The target is the DUF1828 domain-containing protein from Ligilactobacillus salivarius.

Target sequence: MDRPLQNINDIDESKIIEVYDNLLWYKLPLDNGWTSYTLRAVDCMHDNVEIYNKDNVYSDDGYTLGVNFSHIPSERYDELRPIVKWYGCKIEDDGEVVLNTNKMRFGNPLLNMTLALSTIENYFEFSGKKGDYPYK

Starting minibinder: SDFDGFFGFSEEEIEIGKEVLKGKSFEKLGENDVDIILELEEKLGDRLSLQEIINLVSQVAAYIRIQQ

Predicted starting complex, target first:
Amino acid sequence: MDRPLQNINDIDESKIIEVYDNLLWYKLPLDNGWTSYTLRAVDCMHDNVEIYNKDNVYSDDGYTLGVNFSHIPSERYDELRPIVKWYGCKIEDDGEVVLNTNKMRFGNPLLNMTLALSTIENYFEFSGKKGDYPYK
Amino acid sequence: SDFDGFFGFSEEEIEIGKEVLKGKSFEKLGENDVDIILELEEKLGDRLSLQEIINLVSQVAAYIRIQQ
Repeated sequence: MDRPLQNINDIDESKIIEVYDNLLWYKLPLDNGWTSYTLRAVDCMHDNVEIYNKDNVYSDDGYTLGVNFSHIPSERYDELRPIVKWYGCKIEDDGEVVLNTNKMRFGNPLLNMTLALSTIENYFEFSGKKGDYPYK
Repeated sequence: SDFDGFFGFSEEEIEIGKEVLKGKSFEKLGENDVDIILELEEKLGDRLSLQEIINLVSQVAAYIRIQQ
């Protein structure tokens, strides 16, 4: 089975590859068997988004919620779980955002992760609650 | 602008983003993420980079979540 099972006979494969190529800046194998992916997309702190992958697991290592939004208590993660579920992701109790590709319905796990993290950031922009924004 | 909280997009771009996401509202986003991006690239790719399109999608998605 190929990555985007819904469209296996679809000629759009070149556009899917183009989206992936335009999103990825570089990747770096790590000593622990994970691979880091540094993306061209930037977060609300103007740092390039970094996603980690091992086997079928993609993870932000808790950076968005555990570092950039560390002032948001974990009790509020339930507000976000419907959002990240929309992108096939889940939020662990410690704030790590993870995506597991075992289902292979996701055509681009880096894109799904990027959208999930960006939507979390924009949710806090739009929530209307003072102090939701990260420190500079 | 009419859209408190939206940042960096014209009213036209925001409405296009809303239309594209509403067209996929009955499906899990993970099933349609690439299709959403490709549709927005078709409509706005001459004006917006991939990162800007990703941000538009995420702003519209966040807005929709707040409305719920």

All structures and binding effects here are computed rather than measured, and they may be mistaken.

The first trial evaluates Gln51Asp with Ala61Leu, both in the binder's third helix, and the result is a looser predicted binder than the parent sequence. Asp51 stays against target Ala41 and adds a hydrogen bond to the Val42 backbone. Leu61 extends from target Trp86 to Tyr87, but binder Leu29 loses its hold on Tyr87, so the larger side chain may simply be displacing a neighbour.

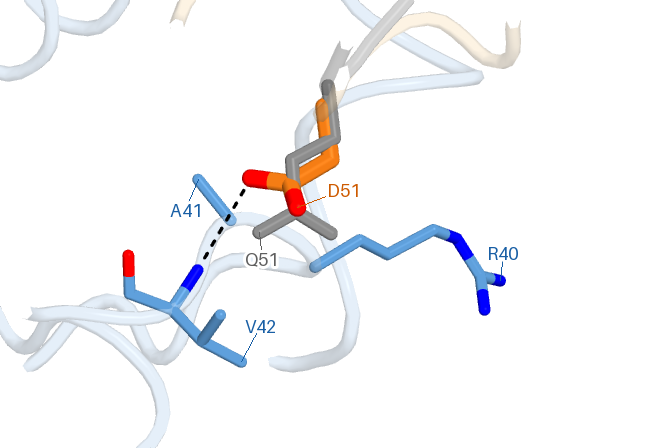
Gln51Asp beside target Arg40, Ala41 and Val42, with the old side chain gray, the new one orange and the target's residues blue. Each close-up shows one of several predicted models, with close polar atoms joined by dashes; some don't hold up in repeat predictions, and the text doesn't count them.

Gly30Val and Arg65Val, placed in the parent sequence, shift predicted binding unfavorably. Val30, in the second helix, keeps the backbone hydrogen bond to target Trp86 and adds contact with Tyr87 and Gly88. In the third helix, Val65 still meets target Ile83 and Tyr123 and picks up Trp86, but loses arginine's hydrogen bond to the Glu79 backbone. That loss could outweigh the added packing.

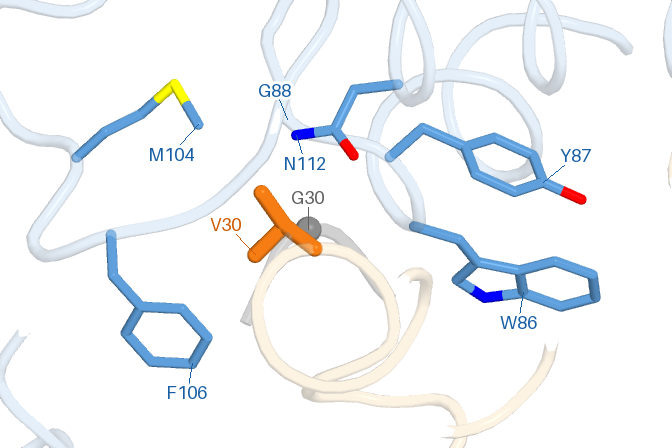
Gly30Val with target Trp86, Tyr87 and Gly88.

Next come Ile37Val and Arg65Tyr, and predicted affinity improves. Val37, in the second helix, rests on target Leu111 as isoleucine did. Tyr65 preserves the hydrogen bond to the Glu79 backbone and adds Pro82 and Trp86 to the packing on Ile83 and Tyr123. Binder Glu31 also gains target Phe106. Tyrosine plausibly suits this spot by offering both a hydrogen-bond donor and a broad ring, though its share of the gain is not isolated. Both substitutions are carried forward.

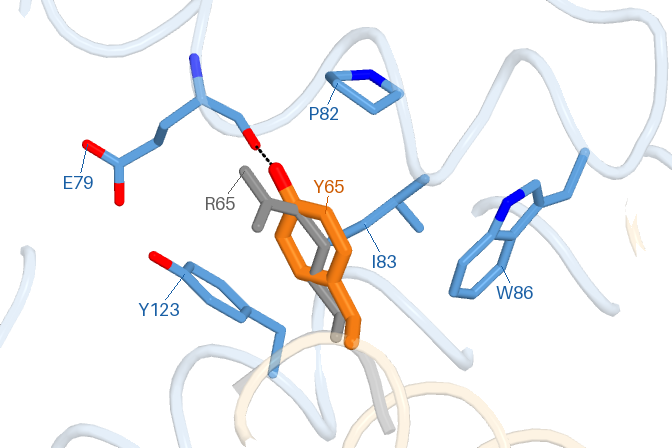
Arg65Tyr among target Glu79, Pro82, Ile83, Trp86 and Tyr123.

What Val34Leu and Leu50Arg do is sharply reduce predicted binding. In the parent sequence, Val34 of the second helix sits on target Ile11, and Leu50 of the third lies against Asn22 and Leu23. The variant has no reliable docking, so its contacts cannot be read. Crowding at 34 or a charge on the partly nonpolar patch at 50 could be responsible.

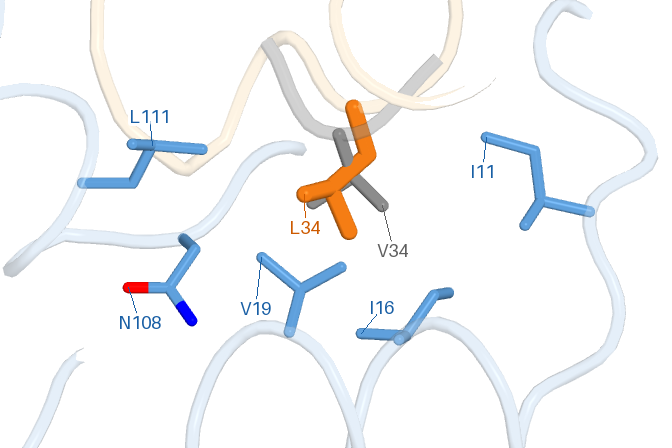
Val34Leu laid onto the parent's pose, near target Ile11, Ile16 and Leu111.

In the Val34Tyr, Leu50Asp variant, the modelled association is much weaker than in the parent sequence. Tyr34 gives up target Ile11 and only grazes Leu111, while Asp50 finds no lasting partner. The binder shifts, losing the hydrogen bond from its Gly30 backbone to target Asn112 and the contact of its Glu31 with Phe106. Again, bulk at 34 and charge at 50 are both suspects.

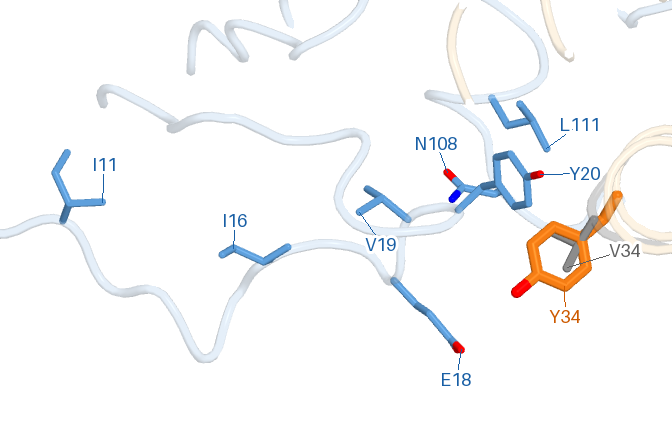
Val34Tyr with target Ile11, Ile16, Val19 and Leu111.

Leu50Lys with Ala62Arg points to a large loss of predicted affinity. No dependable pose emerges. Lysine replaces the leucine on target Asn22 and Leu23, and arginine replaces a third-helix alanine tucked against Asn122, Tyr123 and Phe126. Both put a long, charged chain where a nonpolar one had packed, which is probably costly.

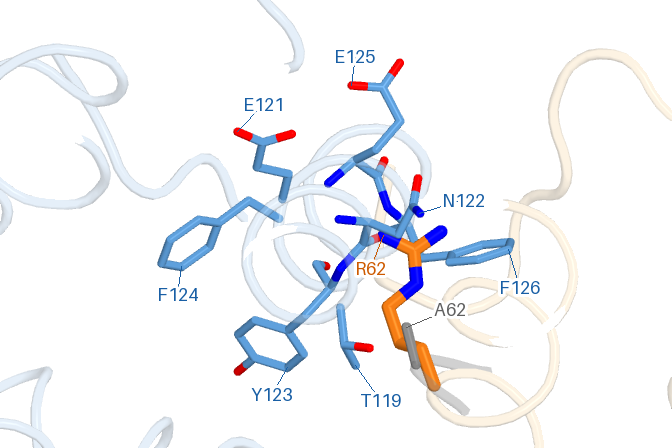
Ala62Arg laid onto the parent's pose, near target Asn122, Tyr123 and Phe126.

With Asn32Asp and Ala61Ser under evaluation, the binder is predicted to be looser than the parent sequence. Position 32, in the second helix, has no persistent contact either way. Ser61 keeps target Trp86 and hydrogen-bonds to Tyr87, but binder Asp33 loses its contacts with target Gly107, Asn108 and Leu111. The new acid next to Asp33 may disturb it, or serine may suit this aromatic patch less well than alanine.

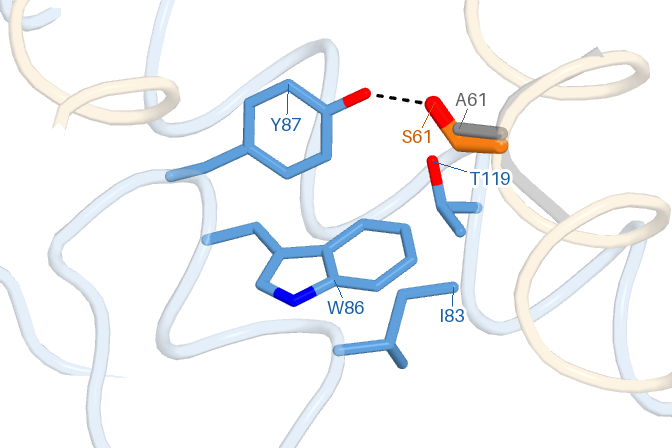
Ala61Ser beside target Trp86 and Tyr87.

Introducing Lys28Met and Gln68Val moves predicted binding in the unfavorable direction. Both lie in binder loops at the fringe of the interface. Met28 brushes target Ile8, where lysine had no regular partner, and Val68 loses glutamine's faint contact with Trp86. Binder Glu31 also leaves target Phe106, but these small changes do not clearly explain the result.

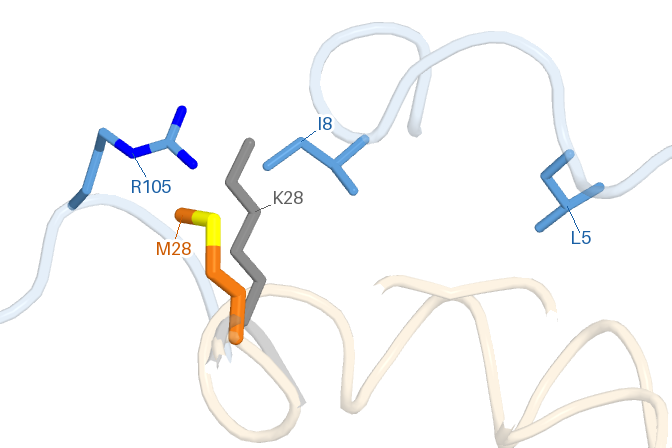
Lys28Met near target Leu5, Ile8 and Arg105.

For Asn32His with Ala62Ile, computed affinity rises. His32 only skims target Asn9. Ile62 keeps Asn122 and Tyr123 and trades Phe126 for Thr119, while binder Phe7 takes up Phe126. Binder Gln51 gains packing on target Val42, and Asn55 moves its hydrogen bond from Asn122 to Ser118, although Tyr65 and Ile66 lose Tyr123. Isoleucine probably fills the space against this target helix better than alanine, but His32 may contribute too. Both join the parent sequence.

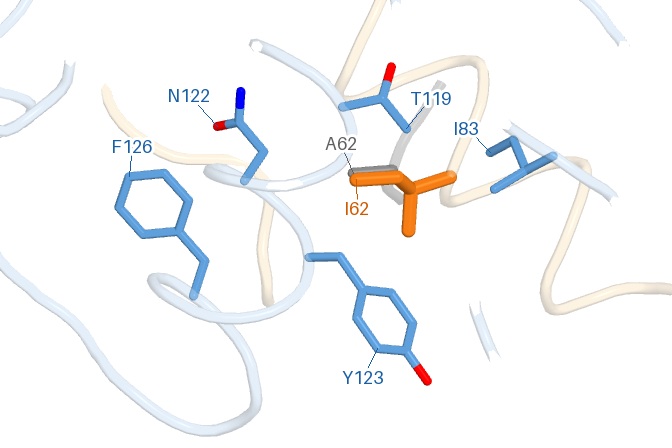
Ala62Ile among target Thr119, Asn122, Tyr123 and Phe126.

The effect of Gly5Asn and Lys24Asn is to reduce predicted binding. Neither loop asparagine holds onto the target, and Gly5 had only grazed Phe126. The losses come elsewhere: binder Phe7, Val34 and Gln51 leave target Phe126, Ile11 and Val42, respectively. This suggests an indirect effect, perhaps through the shape of the binder's loops.

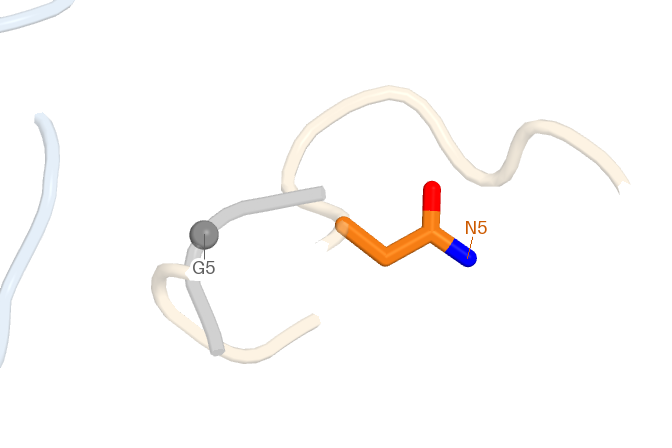
Gly5Asn with the old binder laid onto the new pose, and no target residue near enough to draw.

In the Lys24Asn, Ser58Ala variant, the predicted interaction is weaker than in the parent sequence. Asn24 again stays clear of the target. Ala58, in the third helix, packs against target Ser118, Thr119 and Asn122 but cannot make serine's hydrogen bond to Ser118. Binder Leu29 loses its backbone bond to target Trp86, and Asp33 slips from Gly107 and Asn108 toward Leu115. Either substitution could be the cause, though Lys24Asn has now accompanied a loss twice.

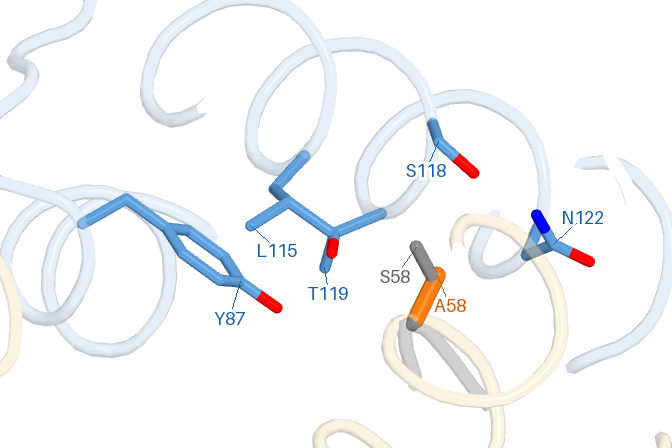
Ser58Ala facing target Ser118, Thr119 and Asn122.

Leu50Arg with Gln59Ser signals a steep drop in predicted affinity. Arg50 abandons target Asn22 and Leu23 for a salt bridge with Glu18, and Ser59, in the third helix, hydrogen-bonds to Asn122 where glutamine had packed. The binder moves, pulling its Val34 and Asp35 off target Ile11 and breaking the bond from its Gln51 to Val42. Every charged replacement of Leu50 so far accompanies a large loss, which suggests that its nonpolar packing matters more than a salt bridge.

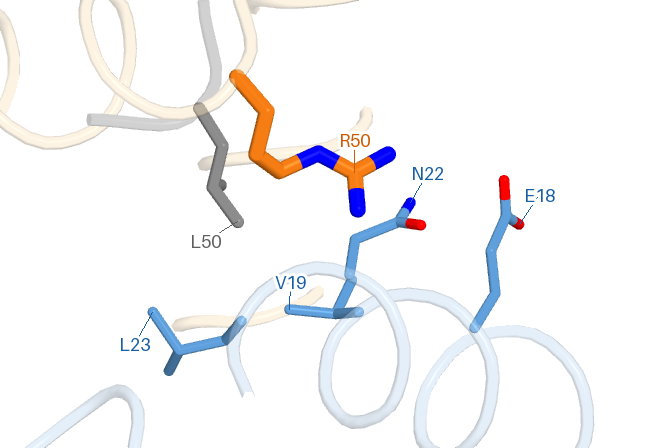
Leu50Arg with target Glu18, Val19, Asn22 and Leu23.

Evaluating Gly8Trp with Ile64Trp gives a binder predicted to be about as tight as the parent sequence. Trp8, in a loop, lies on target Phe126 and Pro134, and binder Ile14 gains Tyr135, but Phe7 loses Phe126. One aromatic ring seems to stand in for another. Trp64, in the third helix, makes only the glancing contact with target Trp86 that isoleucine did. Neither substitution is kept.

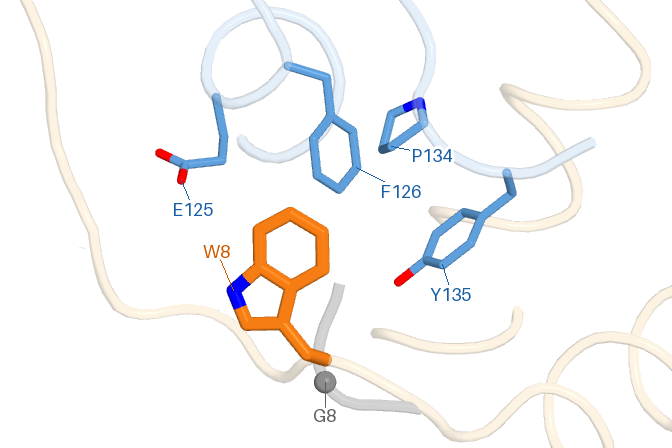
Gly8Trp near target Phe126, Pro134 and Tyr135.

Asp35Leu and Ile62Trp, put into the parent sequence, shift predicted binding very unfavorably. Leu35, in the second helix, loses aspartate's hydrogen bond to target Asn9 and lies along Leu5, Gln6, Asn7 and Ile11. Trp62 keeps Tyr123 but exchanges Thr119 and Asn122 for Ile83 and Ser127. Binder Tyr65 loses its bond to target Glu79, and Val34 leaves Ile11. The indole may be too large here, and the missing bond at 35 may add to the cost.

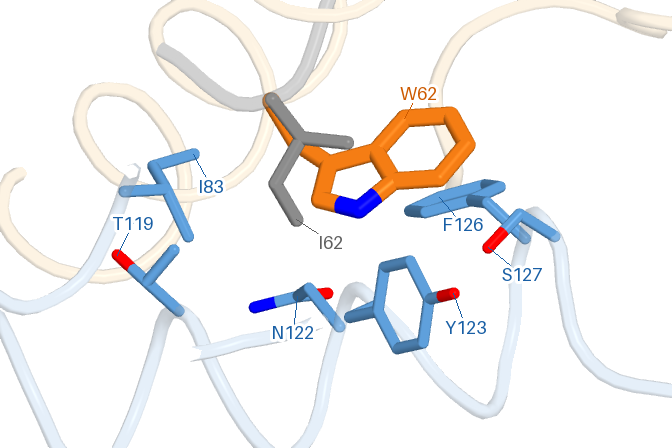
Ile62Trp among target Ile83, Thr119, Asn122, Tyr123 and Ser127.

With Asp33Ser and Ser58Ala, predicted affinity is roughly maintained. Ser33, in the second helix, keeps the packing on target Leu111 and the hydrogen bond to Asn112, but lets go of Gly107 and Asn108. Ala58 again trades its bond to target Ser118 for contact with Asn122. Unless the effects cancel, those lost interactions are dispensable, which casts more suspicion on Lys24Asn in the earlier pairing. The parent sequence is unchanged.

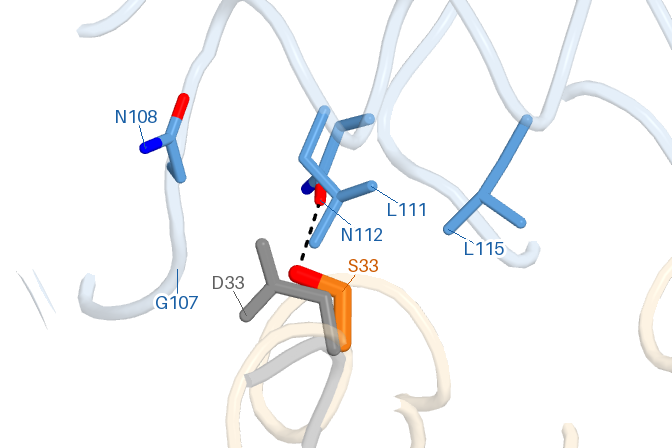
Asp33Ser beside target Gly107, Asn108, Leu111 and Asn112.

What Asp33Leu and Val37Thr do is lower predicted binding. Leu33 packs on target Tyr87, Leu111, Asn112 and Leu115, but loses the hydrogen bonds to Asn108 and Asn112. The more polar Thr37 has only a tenuous contact with Leu111. Binder Leu29 loses its backbone bond to target Trp86, and binder Glu41 comes close to the like-charged Glu18. The comparison with serine hints that position 33 needs to bond with Asn112, though Thr37 could also explain the loss.

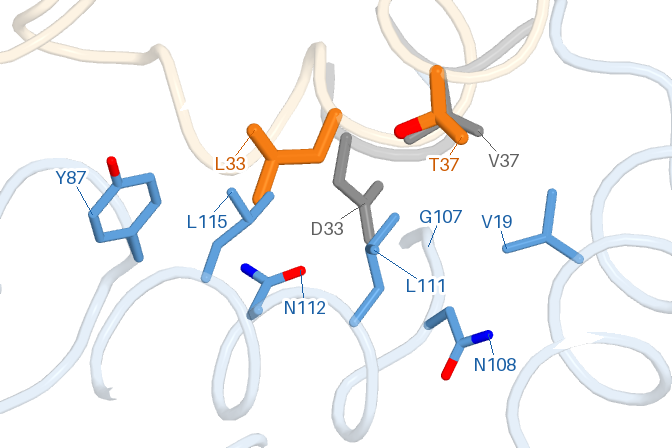
Asp33Leu and Val37Thr with target Tyr87, Asn108, Leu111, Asn112 and Leu115.

In the Phe7Trp, Arg47Tyr variant, the computed association is weaker than in the parent sequence. Both are loop positions. Trp7 lies on target Phe126 as phenylalanine did, binder Phe3 joins it there, and position 47 stays away from the target. The contacts offer no explanation for the decline.

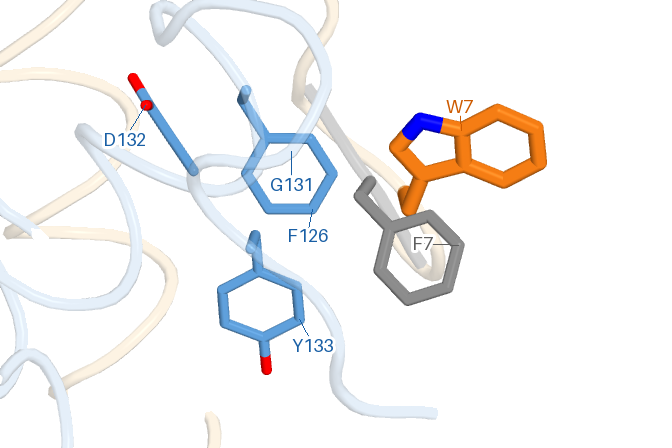
Phe7Trp beside target Phe126.

Gly30Thr with Leu38Met indicates a loss of predicted affinity. Thr30 touches target Tyr87 and keeps its backbone bond to Asn112, but both it and binder Leu29 lose their backbone bonds to Trp86. Met38, in the second helix, fails to keep leucine's packing on target Ile11, Lys15 and Val19. A branched side chain at 30 may hinder close approach, and flexible methionine may sit less firmly than leucine.

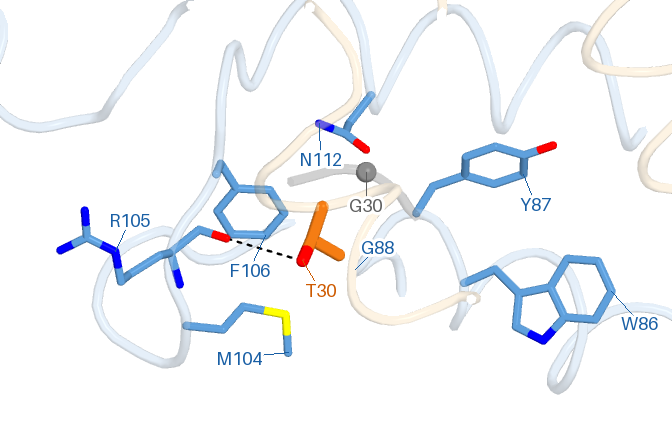
Gly30Thr near target Trp86, Tyr87 and Asn112.

The best design overall carries Asn32His, Ile37Val, Ala62Ile and Arg65Tyr. It is predicted to bind far better than the starting minibinder, with a confidently modelled interface.

Final sequence: SDFDGFFGFSEEEIEIGKEVLKGKSFEKLGEHDVDIVLELEEKLGDRLSLQEIINLVSQVAIYIYIQQ

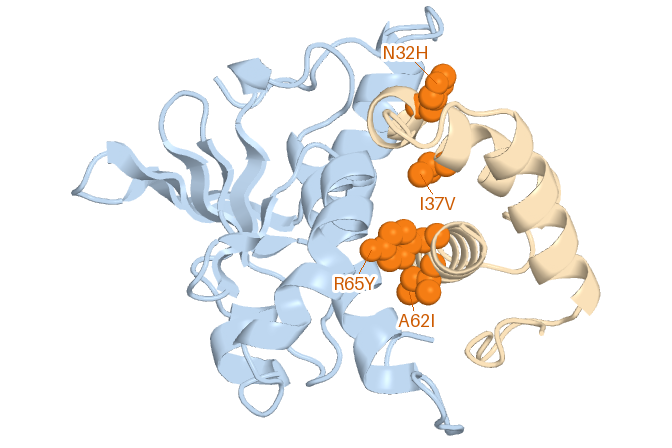
The final complex, with the target pale blue, the binder pale orange and side chains that differ from the start as orange spheres.

Because substitutions came in pairs, preferences at single positions remain inferences. The predictions favor a largely nonpolar face on the binder's second and third helices. Leu50 covers target Asn22 and Leu23, while Val34 and Leu38 meet the patch around Ile11. Val37, Ile54 and Val57 cover target Leu111 and Leu115, although the last two were never varied. Position 62 appears to want a medium-sized aliphatic side chain against Thr119, Asn122 and Tyr123. Position 65 does best with tyrosine, which packs on Pro82, Ile83 and Trp86 while bonding to the Glu79 backbone.

Near target Trp86, the models favor small residues, Gly30 and Ala61, with the binder's backbone close enough to hydrogen-bond. They also favor a short polar side chain at 33 for target Asn112, aspartate at 35 for Asn9, and an aromatic loop residue on Phe126, while serine or alanine seems acceptable at 58. Above all, they argue against charge at 50, and more tentatively against larger residues at 34 and arginine or tryptophan at 62. An added hydrogen bond or salt bridge is not predicted to help when it comes at the expense of the surrounding fit.